# Substitution effects in an antibody Fv modelled against a DUF2164 domain-containing protein

Target, DUF2164 domain-containing protein: MKKLELTEERRVTLRGHLQTLFATEFNERLSDFRADDIIDLMIKTLGPAVYNQAVADVRAHLQGKLDDLDGEVWVEDSH

Starting Fv, heavy chain (VH) and light chain (VL): VH: QVQLQESGPGLVKPSETLSLTCSISGVSISSYEWSWIRQSPGKGLEWIGYIFSSGNTNYNPSLKSRLTISVDTSKNQFSLKITSVTAADTAVYYCASEKETRNSLEDYWGQGTPVTVSS VL: EIVLTQSPATLSVSPGGRASLSCRASQSIKFALSWYQQKPGQAPRLVIYGYSKRATDISPRFSGSRSGTDFNLTISRMQSGDFAVYFCQQSLFLPLTFGQGTKLEIK

The two are predicted to dock like this:
Amino acid sequence: MKKLELTEERRVTLRGHLQTLFATEFNERLSDFRADDIIDLMIKTLGPAVYNQAVADVRAHLQGKLDDLDGEVWVEDSH
Amino acid sequence: QVQLQESGPGLVKPSETLSLTCSISGVSISSYEWSWIRQSPGKGLEWIGYIFSSGNTNYNPSLKSRLTISVDTSKNQFSLKITSVTAADTAVYYCASEKETRNSLEDYWGQGTPVTVSS
Amino acid sequence: EIVLTQSPATLSVSPGGRASLSCRASQSIKFALSWYQQKPGQAPRLVIYGYSKRATDISPRFSGSRSGTDFNLTISRMQSGDFAVYFCQQSLFLPLTFGQGTKLEIK
């Protein structure tokens, strides 16, 4: 995976969240362009961290399932 | 080229609802931010509200309780409704758009449509 | 709400002259000031945004400046098409607001 990208639909939704935040908390207008700048910054800086942590979490979970399997399929040796 | 055109009744009776539509050509409505602005001799230019590409709206608090701005993406139009109108709502109504980029601000306005509130 | 106070209300300038229009904001709006030109029977037209940046196809005769909360529009070598009403508008804080206008007329 070389580059994290958003679908246009998800980008539009994020713009809306940012615009609401600025209007309600700062009483400020945030343009689509500036919202996109913030989103792009977050994709570049926060995105890889979240992505890599998610991969690590999934790997750990799967390893736990593999460890459980060893005990579930164990067969006793009677000789 | 972006083109905007206001349409709607030019005369509205007091206490009724003012309803206007802005038809857009040249761009998709989802690509720009859209505004309603009105102009009267007594109050000059007054920002009514705008709608973002997300569909979220911001309304002028002075009108918020009576105001609805909505989008019809299938017709490439957005609309304005103001309920319970009075003579103070008499004005020329403009729809407008802008699009900020890193090095520019694109600015488009309709021609304006006069609305009179009178018995 | 941010109040924009324009002065003078009317400014008379001879063709070829220089006009200076003032707009004062009631609190800091940073650089978020635009100037619009409006001729009779027409919609406003953007001239300056970001207090000093010219809109597309606007003559270099138009320039904008800022000192704190005081903003100015200067038009040099006035031509017949420059006589109009000019409005300032702030775009940072909600609700967006306009000044009351300065009418620029032939002396």
């Amino acid at each position: 995976m070389k580059k994290l990208e958003l679908t246009e639909e998800r980008r539009v939704t994020l713009r809306g969240h940012l615009q609401t935040l600025f209007a309600t908390e700062f009483n400020e207008r945030l343009s689509d362009f500036r919202a996109d700048d913030i989103i792009d910054l977050m994709i570049k800086t926060l995105g890889p961290a979240v992505y890599n942590q998610a991969v690590a979490d999934v790997r750990a979970h799967l390893q736990g399932k593999l460890d459980d399997l060893d005990g579930e399929v164990w067969v006793e040796d009677s000789h | 080229q972006v083109q905007l055109q206001e349409s709607g009744p030019g005369l509205v009776k007091p206490s009724e609802t003012l309803s206007l539509t802005c038809s857009i050509s040249g761009v998709s409505i989802s690509s720009y931010e859209w505004s309603w602005i009105r102009q009267s001799p007594g109050k000059g230019l007054e920002w009514i509200g705008y709608i973002f590409s997300s569909g979220n709206t911001n309304y002028n608090p002075s009108l918020k309780s009576r105001l609805t701005i909505s989008v019809d993406t299938s017709k490439n139009q957005f609309s304005l409704k103001i309920t319970s109108v009075t003579a103070a709502d008499t004005a020329v109504y403009y729809c407008a758009s802008e699009k900020e980029t890193r090095n520019s601000l694109e600015d488009y306005w309709g021609q304006g449509t006069p609305v009179t509130v009178s018995s | 709400e941010i109040v924009l106070t324009q002065s003078p209300a009317t400014l008379s300038v001879s063709p070829g002259g220089r006009a200076s229009l003032s707009c004062r904001a009631s609190q800091s709006i940073k650089f978020a000031l635009s100037w619009y030109q409006q001729k009779p029977g027409q919609a406003p037209r953007l001239v300056i945004y970001g207090y000093s940046k010219r809109a597309t196809d606007i003559s270099p005769r138009f320039s904008g400046s800022r000192s704190g909360t005081d903003f100015n529009l200067t038009i040099s070598r006035m031509q017949s098409g420059d006589f109009a009403v000019y409005f300032c508008q702030q775009s940072l804080f909600l609700p967006l607001t306009f000044g009351q206008g300065t009418k620029l007329e032939i002396k």

DUF marks a domain of unknown function. The structures and every effect on binding reported here are computed, the latter from an interface score; nothing has been measured. Residues are numbered sequentially along each chain, not by an antibody scheme. Binder residues carry the prefix VH or VL, and residues without one belong to the target.

The modelled site combines helical residues (Val12, Arg15, Gly16, Gln19, Thr20, Ala23, Phe26, Asp32, Phe33, Arg34, Asp37) with a loop, Asn27 to Ser31. It is strongly charged, and Arg29 sits at its center. In the starting model, VH Glu33 and VH Glu98 form salt bridges with Arg29, VH Glu100 pairs with Arg34, and VH Arg102 pairs with Asp37. VH CDR2 lies along the helix bearing Arg15, Gly16 and Gln19, while VL CDR3 covers Ala23 and the loop from Asn27 to Arg29.

Each trial modifies the template, meaning the best design so far. A variant replaces the template only when it scores better.

## 1. VH Glu33→Leu

Trial 1 tests VH Glu33→Leu, in CDR1. The variant is a poorer predicted binder, and the template stays. In the template, Glu33 forms a salt bridge with Arg29, packs against Ser31 and Asp32, and hydrogen-bonds to the backbone of Asp32, despite lying near that residue's like charge. The variant's modelled pose is too uncertain for the contacts of Leu33 to be read. A likely reason for the loss is that leucine has no charge to offer Arg29.

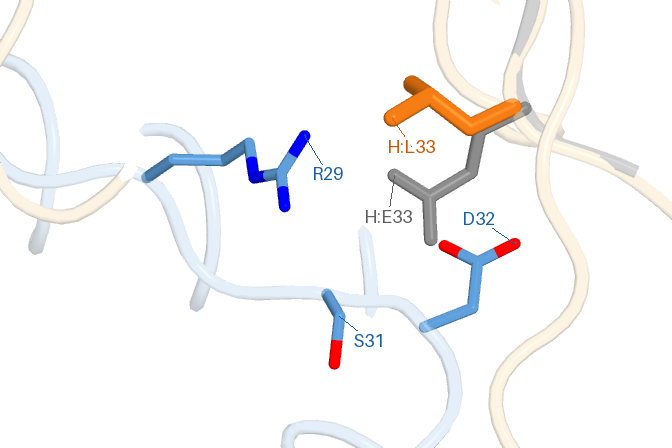
Close-up of VH Glu33→Leu, with the old side chain in gray, the new one in orange and target residues Arg29, Ser31 and Asp32 in blue. The close-ups each come from a single predicted structure, whose polar contacts are dashed; a bond that most other predictions lack is treated as absent in the text.

## 2. VH Glu100→Phe + VL Phe93→Asp

Trial 2 combines VH Glu100→Phe in CDR3 with VL Phe93→Asp in CDR3. Predicted binding is strongly reduced, and the template stays. Glu100 hydrogen-bonds to Ser31, packs on Phe33 and Arg34, and forms a salt bridge with Arg34; VL Phe93 packs on Glu28. The model gives no reliable placement for either new side chain. Charge may explain part of the result, since phenylalanine cannot pair with Arg34 and aspartate would bring a second negative charge toward Glu28. The two effects cannot be separated.

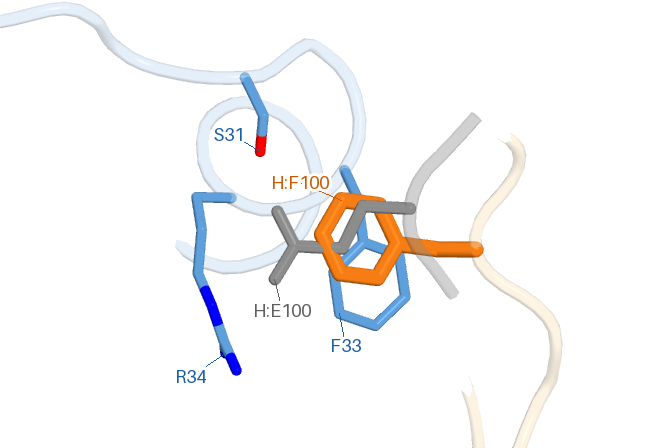
Close-up of VH Glu100→Phe, with target residues Ser31, Phe33 and Arg34.

## 3. VH Asn56→Val + VL Leu92→Ile

Trial 3 pairs VH Asn56→Val in CDR2 with VL Leu92→Ile in CDR3. The double variant is a better predicted binder and becomes the template. Asn56 packs on Gly16 and hydrogen-bonds to that residue's backbone and to Thr20; Val56 keeps only the packing. VL Ile92 retains both contacts of Leu92, the packing on Glu28 and a backbone-to-backbone hydrogen bond with Arg29. Hydrogen bonds are thus lost while the score rises, which the contacts do not explain. Nor does the trial show which substitution helps.

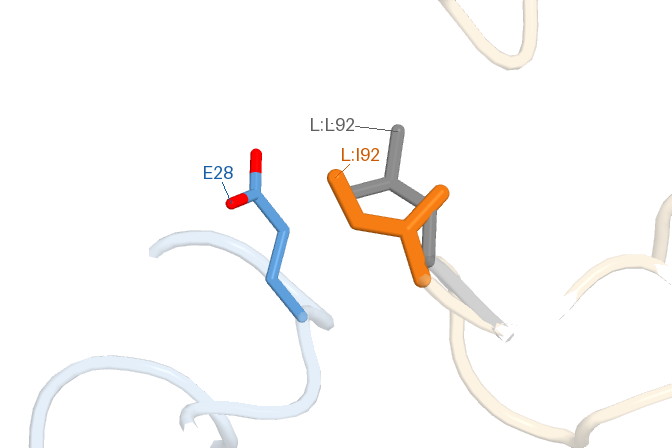
Close-up of VL Leu92→Ile, with target residue Glu28.

## 4. VH Phe52→Ile + VH Thr101→Val

Trial 4 joins VH Phe52→Ile in CDR2 to VH Thr101→Val in CDR3. The pair is inferior by the score, and the template stays. Phe52 packs on Gln19, Arg29 and Leu30, whereas Ile52 reaches only Gln19. Residue 101 makes a marginal contact with Phe33 both before and after. Elsewhere, VL Ile92 loses its packing on Glu28. The smaller, non-aromatic side chain at position 52 probably covers too little of the loop, though the valine's share is unknown.

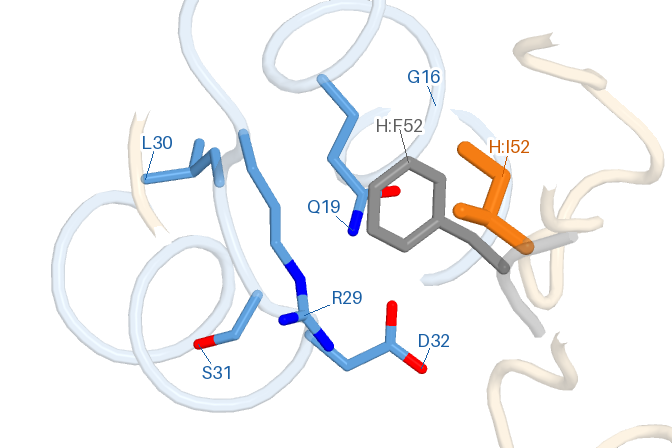
Close-up of VH Phe52→Ile, with target residues Gly16, Gln19, Arg29, Leu30, Ser31 and Asp32.

## 5. VH Phe52→Ser + VH Glu100→Asn

Trial 5 brings together VH Phe52→Ser and VH Glu100→Asn. The combination is predicted to be deleterious, so the template is kept. Ser52 gains a hydrogen bond to Gln19 but gives up the packing of Phe52 on Gln19, Arg29 and Leu30. Asn100 retains only a slight contact with Phe33, losing the hydrogen bond to Ser31 and the salt bridge with Arg34. VH Glu33 also loses its packing on Ser31, and VL Ile92 its packing on Glu28. Both new side chains are shorter, and asparagine is uncharged, which plausibly accounts for the loss without dividing it between them.

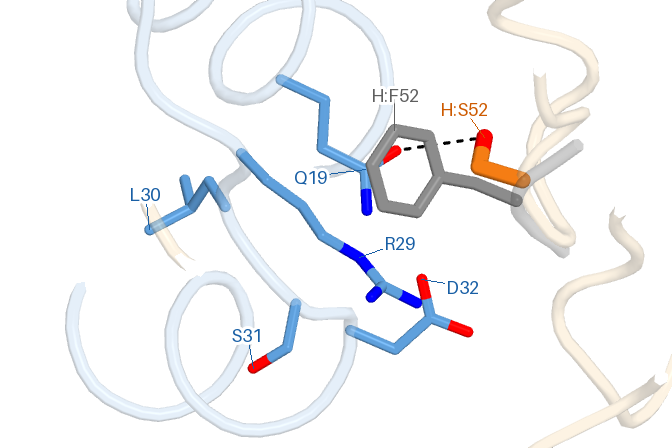
Close-up of VH Phe52→Ser, with target residues Gln19, Arg29, Leu30, Ser31 and Asp32.

## 6. VH Phe52→Ile + VH Thr101→Pro

Trial 6 returns to VH Phe52→Ile, now accompanied by VH Thr101→Pro. Predicted binding falls sharply, and the template stays. The contacts of Ile52 and Pro101 cannot be read with confidence from this model. Trial 4 offers a useful comparison: it has the same template and the same Ile52, but valine at position 101, and its loss is milder. Beside Ile52, then, proline is predicted to be worse than valine, perhaps because its ring restricts the backbone of CDR3.

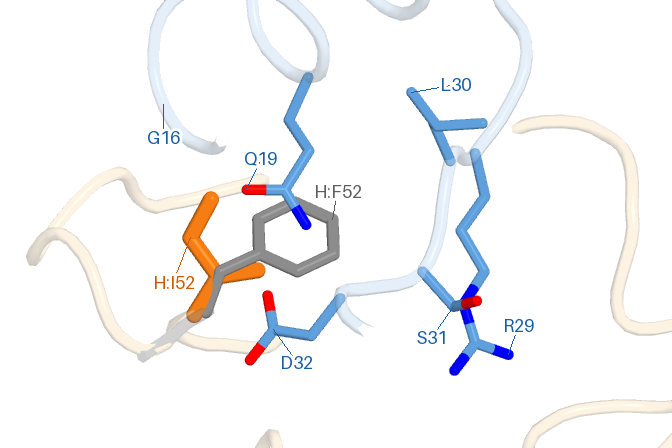
Close-up of VH Phe52→Ile from the pair with VH Thr101→Pro, with target residues Gly16, Gln19, Arg29, Leu30, Ser31 and Asp32.

## 7. VH Ser54→Phe + VH Glu100→Gln

Trial 7 couples VH Ser54→Phe in CDR2 with VH Glu100→Gln in CDR3. The result is a much poorer predicted binder, and the template is unchanged. Ser54 packs on Arg15 and hydrogen-bonds to Gln19; Phe54 packs on Val12 instead. Gln100 still packs on Phe33 but loses Ser31 and Arg34. VH Phe52 also loses its packing on Arg29. Glutamine is close to glutamate in size but neutral, so the missing charge opposite Arg34 probably contributes, alongside an unknown share from the bulky Phe54.

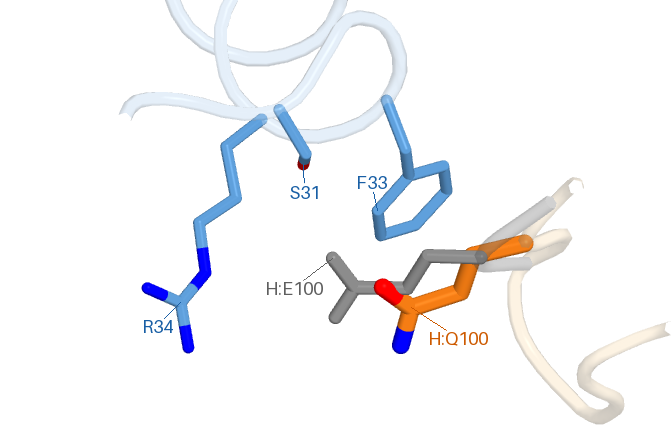
Close-up of VH Glu100→Gln, with target residues Ser31, Phe33 and Arg34.

## 8. VH Ser53→Gly + VL Phe93→Ile

Trial 8 sets VH Ser53→Gly in CDR2 beside VL Phe93→Ile in CDR3. The pair is predicted to be about neutral, and the template stays. Ser53 hydrogen-bonds to Arg15 and Asp32, while Gly53 makes only marginal contact with Val12 and Asp32. VL Phe93 packs on Glu28; Ile93 lies lightly against Asn27 and Glu28. Contacts weaken at both positions without a matching penalty, and the model does not show why. One substitution could be offsetting the other.

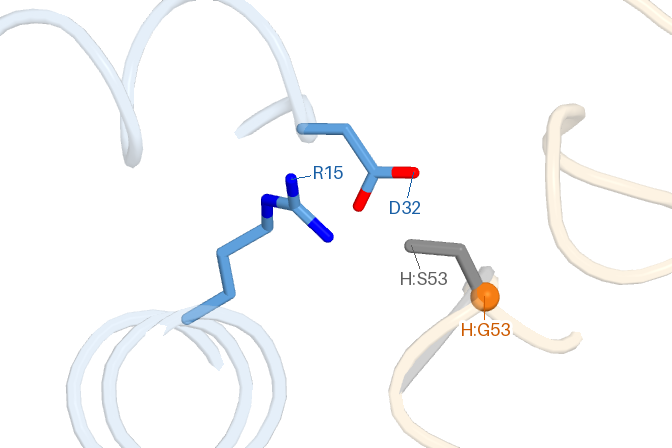
Close-up of VH Ser53→Gly, with target residues Arg15 and Asp32.

## 9. VL Phe93→Ser + VL Leu96→Tyr

Trial 9 changes VL CDR3 twice, with VL Phe93→Ser and VL Leu96→Tyr. Predicted binding is greatly diminished, and the template stays. Ser93 exchanges packing on Glu28 for a hydrogen bond to Asn27, and Tyr96 packs on Arg29, where Leu96 makes only slight contact. The neighbors suffer: VL Ile92 loses both its packing on Glu28 and its backbone hydrogen bond with Arg29, and VL Leu94 loses its packing on Ala23. The larger tyrosine may displace the loop, but the trial does not isolate it from the serine.

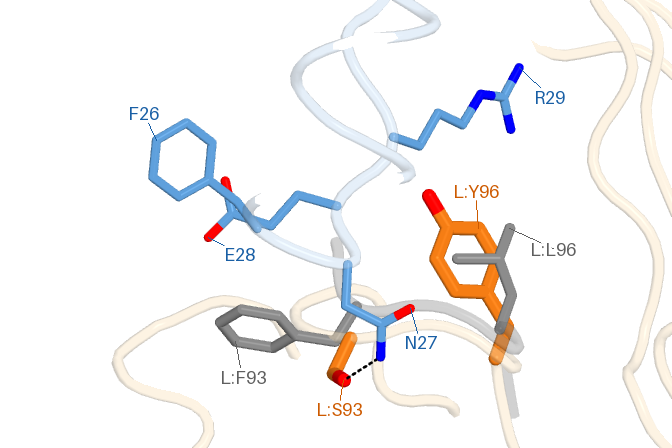
Close-up of VL Phe93→Ser and VL Leu96→Tyr, with target residues Phe26, Asn27, Glu28 and Arg29.

## 10. VH Phe52→Tyr + VL Ser91→Asp

Trial 10 combines VH Phe52→Tyr in CDR2 with VL Ser91→Asp in CDR3. This variant is superior by the score and becomes the template. Tyr52 preserves the packing of Phe52 on Gln19, Arg29 and Leu30 and adds a hydrogen bond to the backbone of Leu30. VL Ser91 barely meets Arg29, whereas Asp91 hydrogen-bonds to it through its own backbone. Tyrosine keeps the aromatic ring and adds a polar hydroxyl, a plausible source of gain, though aspartate may contribute as well.

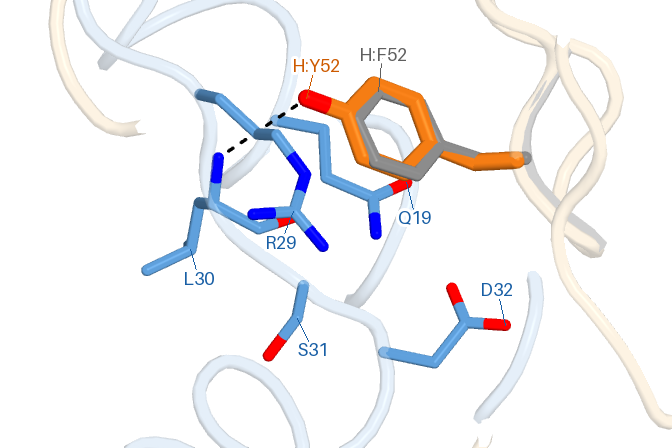
Close-up of VH Phe52→Tyr, with target residues Gln19, Arg29, Leu30, Ser31 and Asp32.

## 11. VH Tyr50→Leu

Trial 11 makes one substitution, VH Tyr50→Leu, in CDR2. It is predicted to be beneficial, and the variant becomes the template. Tyr50 both packs on and hydrogen-bonds to Arg29; Leu50 keeps the packing and loses the hydrogen bond. The listed contacts therefore do not account for the gain. A smaller, nonpolar side chain may simply fit better at this crowded arginine, but that remains a guess.

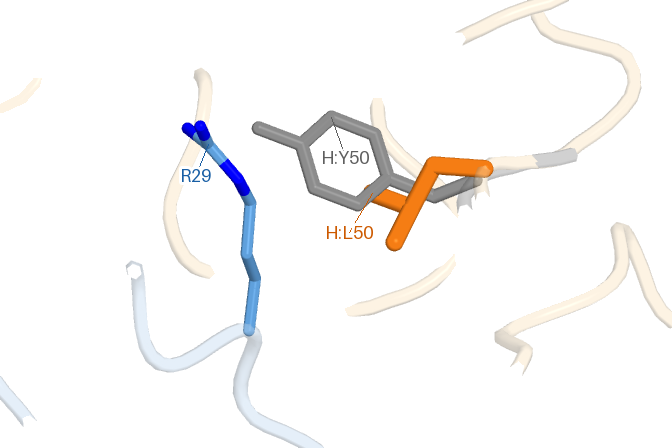
Close-up of VH Tyr50→Leu, with target residue Arg29.

## 12. VH Glu33→Ile

Trial 12 tests VH Glu33→Ile, again in CDR1. The variant is a poorer predicted binder, and the template stays. Ile33 still packs on Ser31 but loses the salt bridge with Arg29 and the hydrogen bond to the backbone of Asp32. VL Asp91 gains a salt bridge with Arg29, yet VH Ser53 loses hydrogen bonds to Arg15 and Asp32, and VH Ser54 its packing on Arg15. As with leucine in Trial 1, a nonpolar side chain probably cannot replace the charge of Glu33.

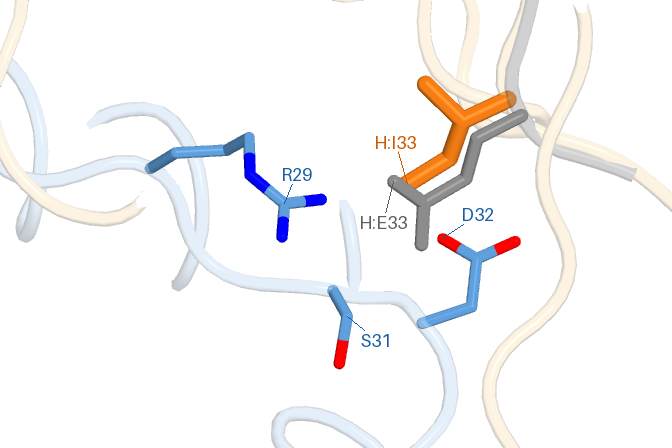
Close-up of VH Glu33→Ile, with target residues Arg29, Ser31 and Asp32.

## 13. VH Ser54→Arg + VH Val56→Thr

Trial 13 alters CDR2 at two positions, VH Ser54→Arg and VH Val56→Thr. Predicted binding is reduced, and the template stays. Arg54 forms a salt bridge with Glu8 and packs on Val12, but it sits near the like charge of Arg15 and gives up the hydrogen bond to Gln19. Thr56 only grazes Gly16, Gln19 and Thr20, where Val56 packs on Gly16. VH Ser53 loses its hydrogen bond to Arg15, and VL Asp91 its backbone hydrogen bond to Arg29. Repulsion between Arg54 and Arg15 may offset the new salt bridge; the threonine's part is unresolved.

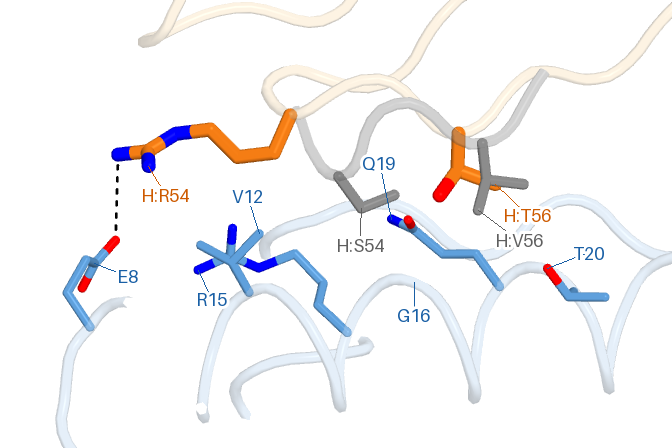
Close-up of VH Ser54→Arg and VH Val56→Thr, with target residues Glu8, Val12, Arg15, Gly16, Gln19 and Thr20.

## 14. VL Ile92→Ser

Trial 14 tests VL Ile92→Ser in CDR3. Predicted binding is essentially unchanged, and the template is retained. Ser92 loses the packing on Glu28 but keeps the backbone-to-backbone hydrogen bond with Arg29. VL Lys30 also loses a salt bridge with Glu28, and VL Asp91 its backbone hydrogen bond to Arg29. These losses would suggest a penalty, and the contacts do not explain its absence.

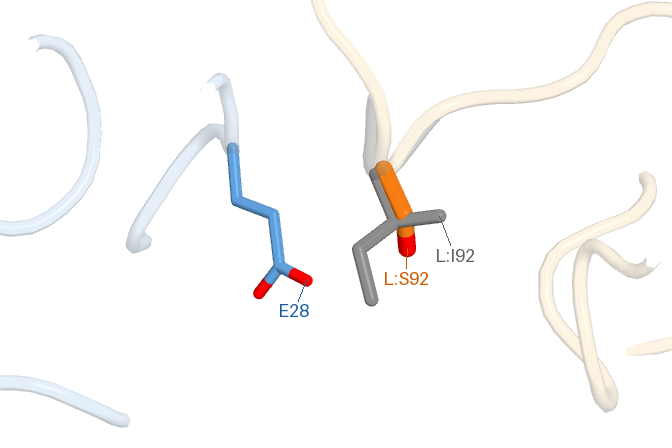
Close-up of VL Ile92→Ser, with target residue Glu28.

## 15. VH Tyr52→Arg

Trial 15 tests VH Tyr52→Arg in CDR2. The substitution is predicted to diminish binding severely, and the template stays. Arg52 still packs on Gln19 and hydrogen-bonds to the backbone of Leu30, but the packing on Arg29 and Leu30 is gone. VH Ser53 and VL Asp91 lose backbone hydrogen bonds to Asp32 and Arg29, respectively. Placing a positive charge near Arg29 is a likely cause.

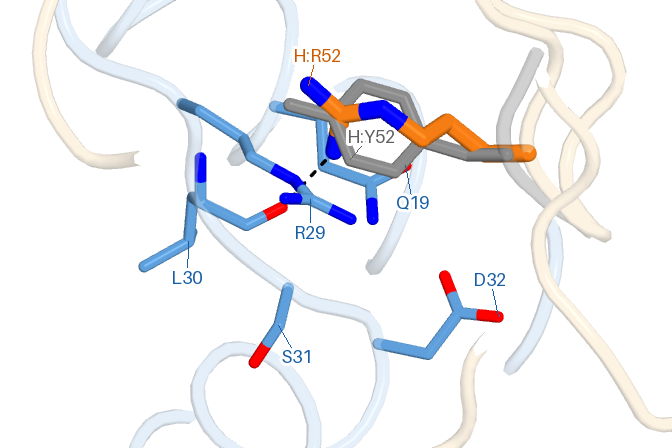
Close-up of VH Tyr52→Arg, with target residues Gln19, Arg29, Leu30, Ser31 and Asp32.

## Final design

The best design overall is the template established in Trial 11. It differs from the starting Fv by VH Tyr50→Leu, VH Phe52→Tyr, VH Asn56→Val, VL Ser91→Asp and VL Leu92→Ile, and it is a far better predicted binder than the start.

Final Fv, VH and VL: VH: QVQLQESGPGLVKPSETLSLTCSISGVSISSYEWSWIRQSPGKGLEWIGLIYSSGVTNYNPSLKSRLTISVDTSKNQFSLKITSVTAADTAVYYCASEKETRNSLEDYWGQGTPVTVSS VL: EIVLTQSPATLSVSPGGRASLSCRASQSIKFALSWYQQKPGQAPRLVIYGYSKRATDISPRFSGSRSGTDFNLTISRMQSGDFAVYFCQQDIFLPLTFGQGTKLEIK

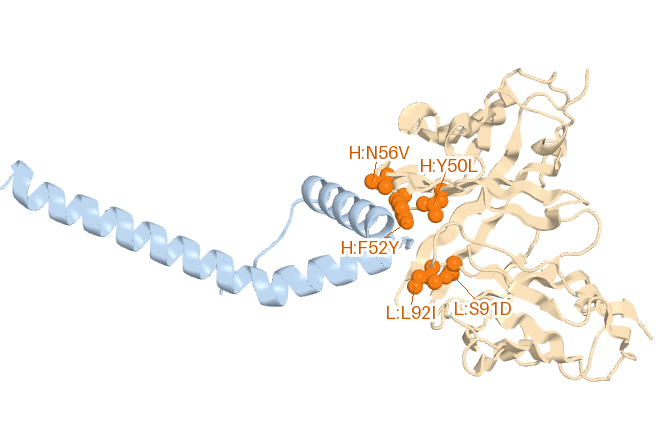
The whole final complex, with the target in pale blue, the binder in pale orange and the side chains that differ from the start as orange spheres.

## What this target wants from a binder

The predictions favor acidic side chains opposite the target's arginines. At VH 33 the evidence is direct: glutamate facing Arg29 outscores both leucine and isoleucine, each tested alone. At VH 100, phenylalanine, asparagine and glutamine all accompany losses, which favors glutamate facing Arg34, although each came with a second substitution. VH Glu98 and VH Arg102 form salt bridges with Arg29 and Asp37 but were never varied, so keeping them is a reasonable default rather than a tested rule.

VH 52 favors an aromatic side chain that covers Gln19, Arg29 and Leu30. Tyrosine is the preferred choice, arginine alone is strongly disfavored, and isoleucine and serine fare poorly in combinations. Beside it, VH 50 favors leucine over tyrosine.

Along the helix, the predictions lean toward small serine at VH 54, since phenylalanine and arginine both appear in losing pairs, and toward valine at VH 56, again without isolated proof. Proline at VH 101 is best avoided.

In VL CDR3, position 92 tolerates serine in place of isoleucine, so its side chain seems less critical than its backbone hydrogen bond with Arg29. Aspartate at VL 91 belongs to an improved pair. Pairing serine at VL 93 with tyrosine at VL 96 is disfavored, with the responsible residue unknown. Overall, the predictions favor matching charge at the arginines and keeping an aromatic ring over the loop; a hydrogen bond gained or lost is, by itself, a weak guide to the outcome.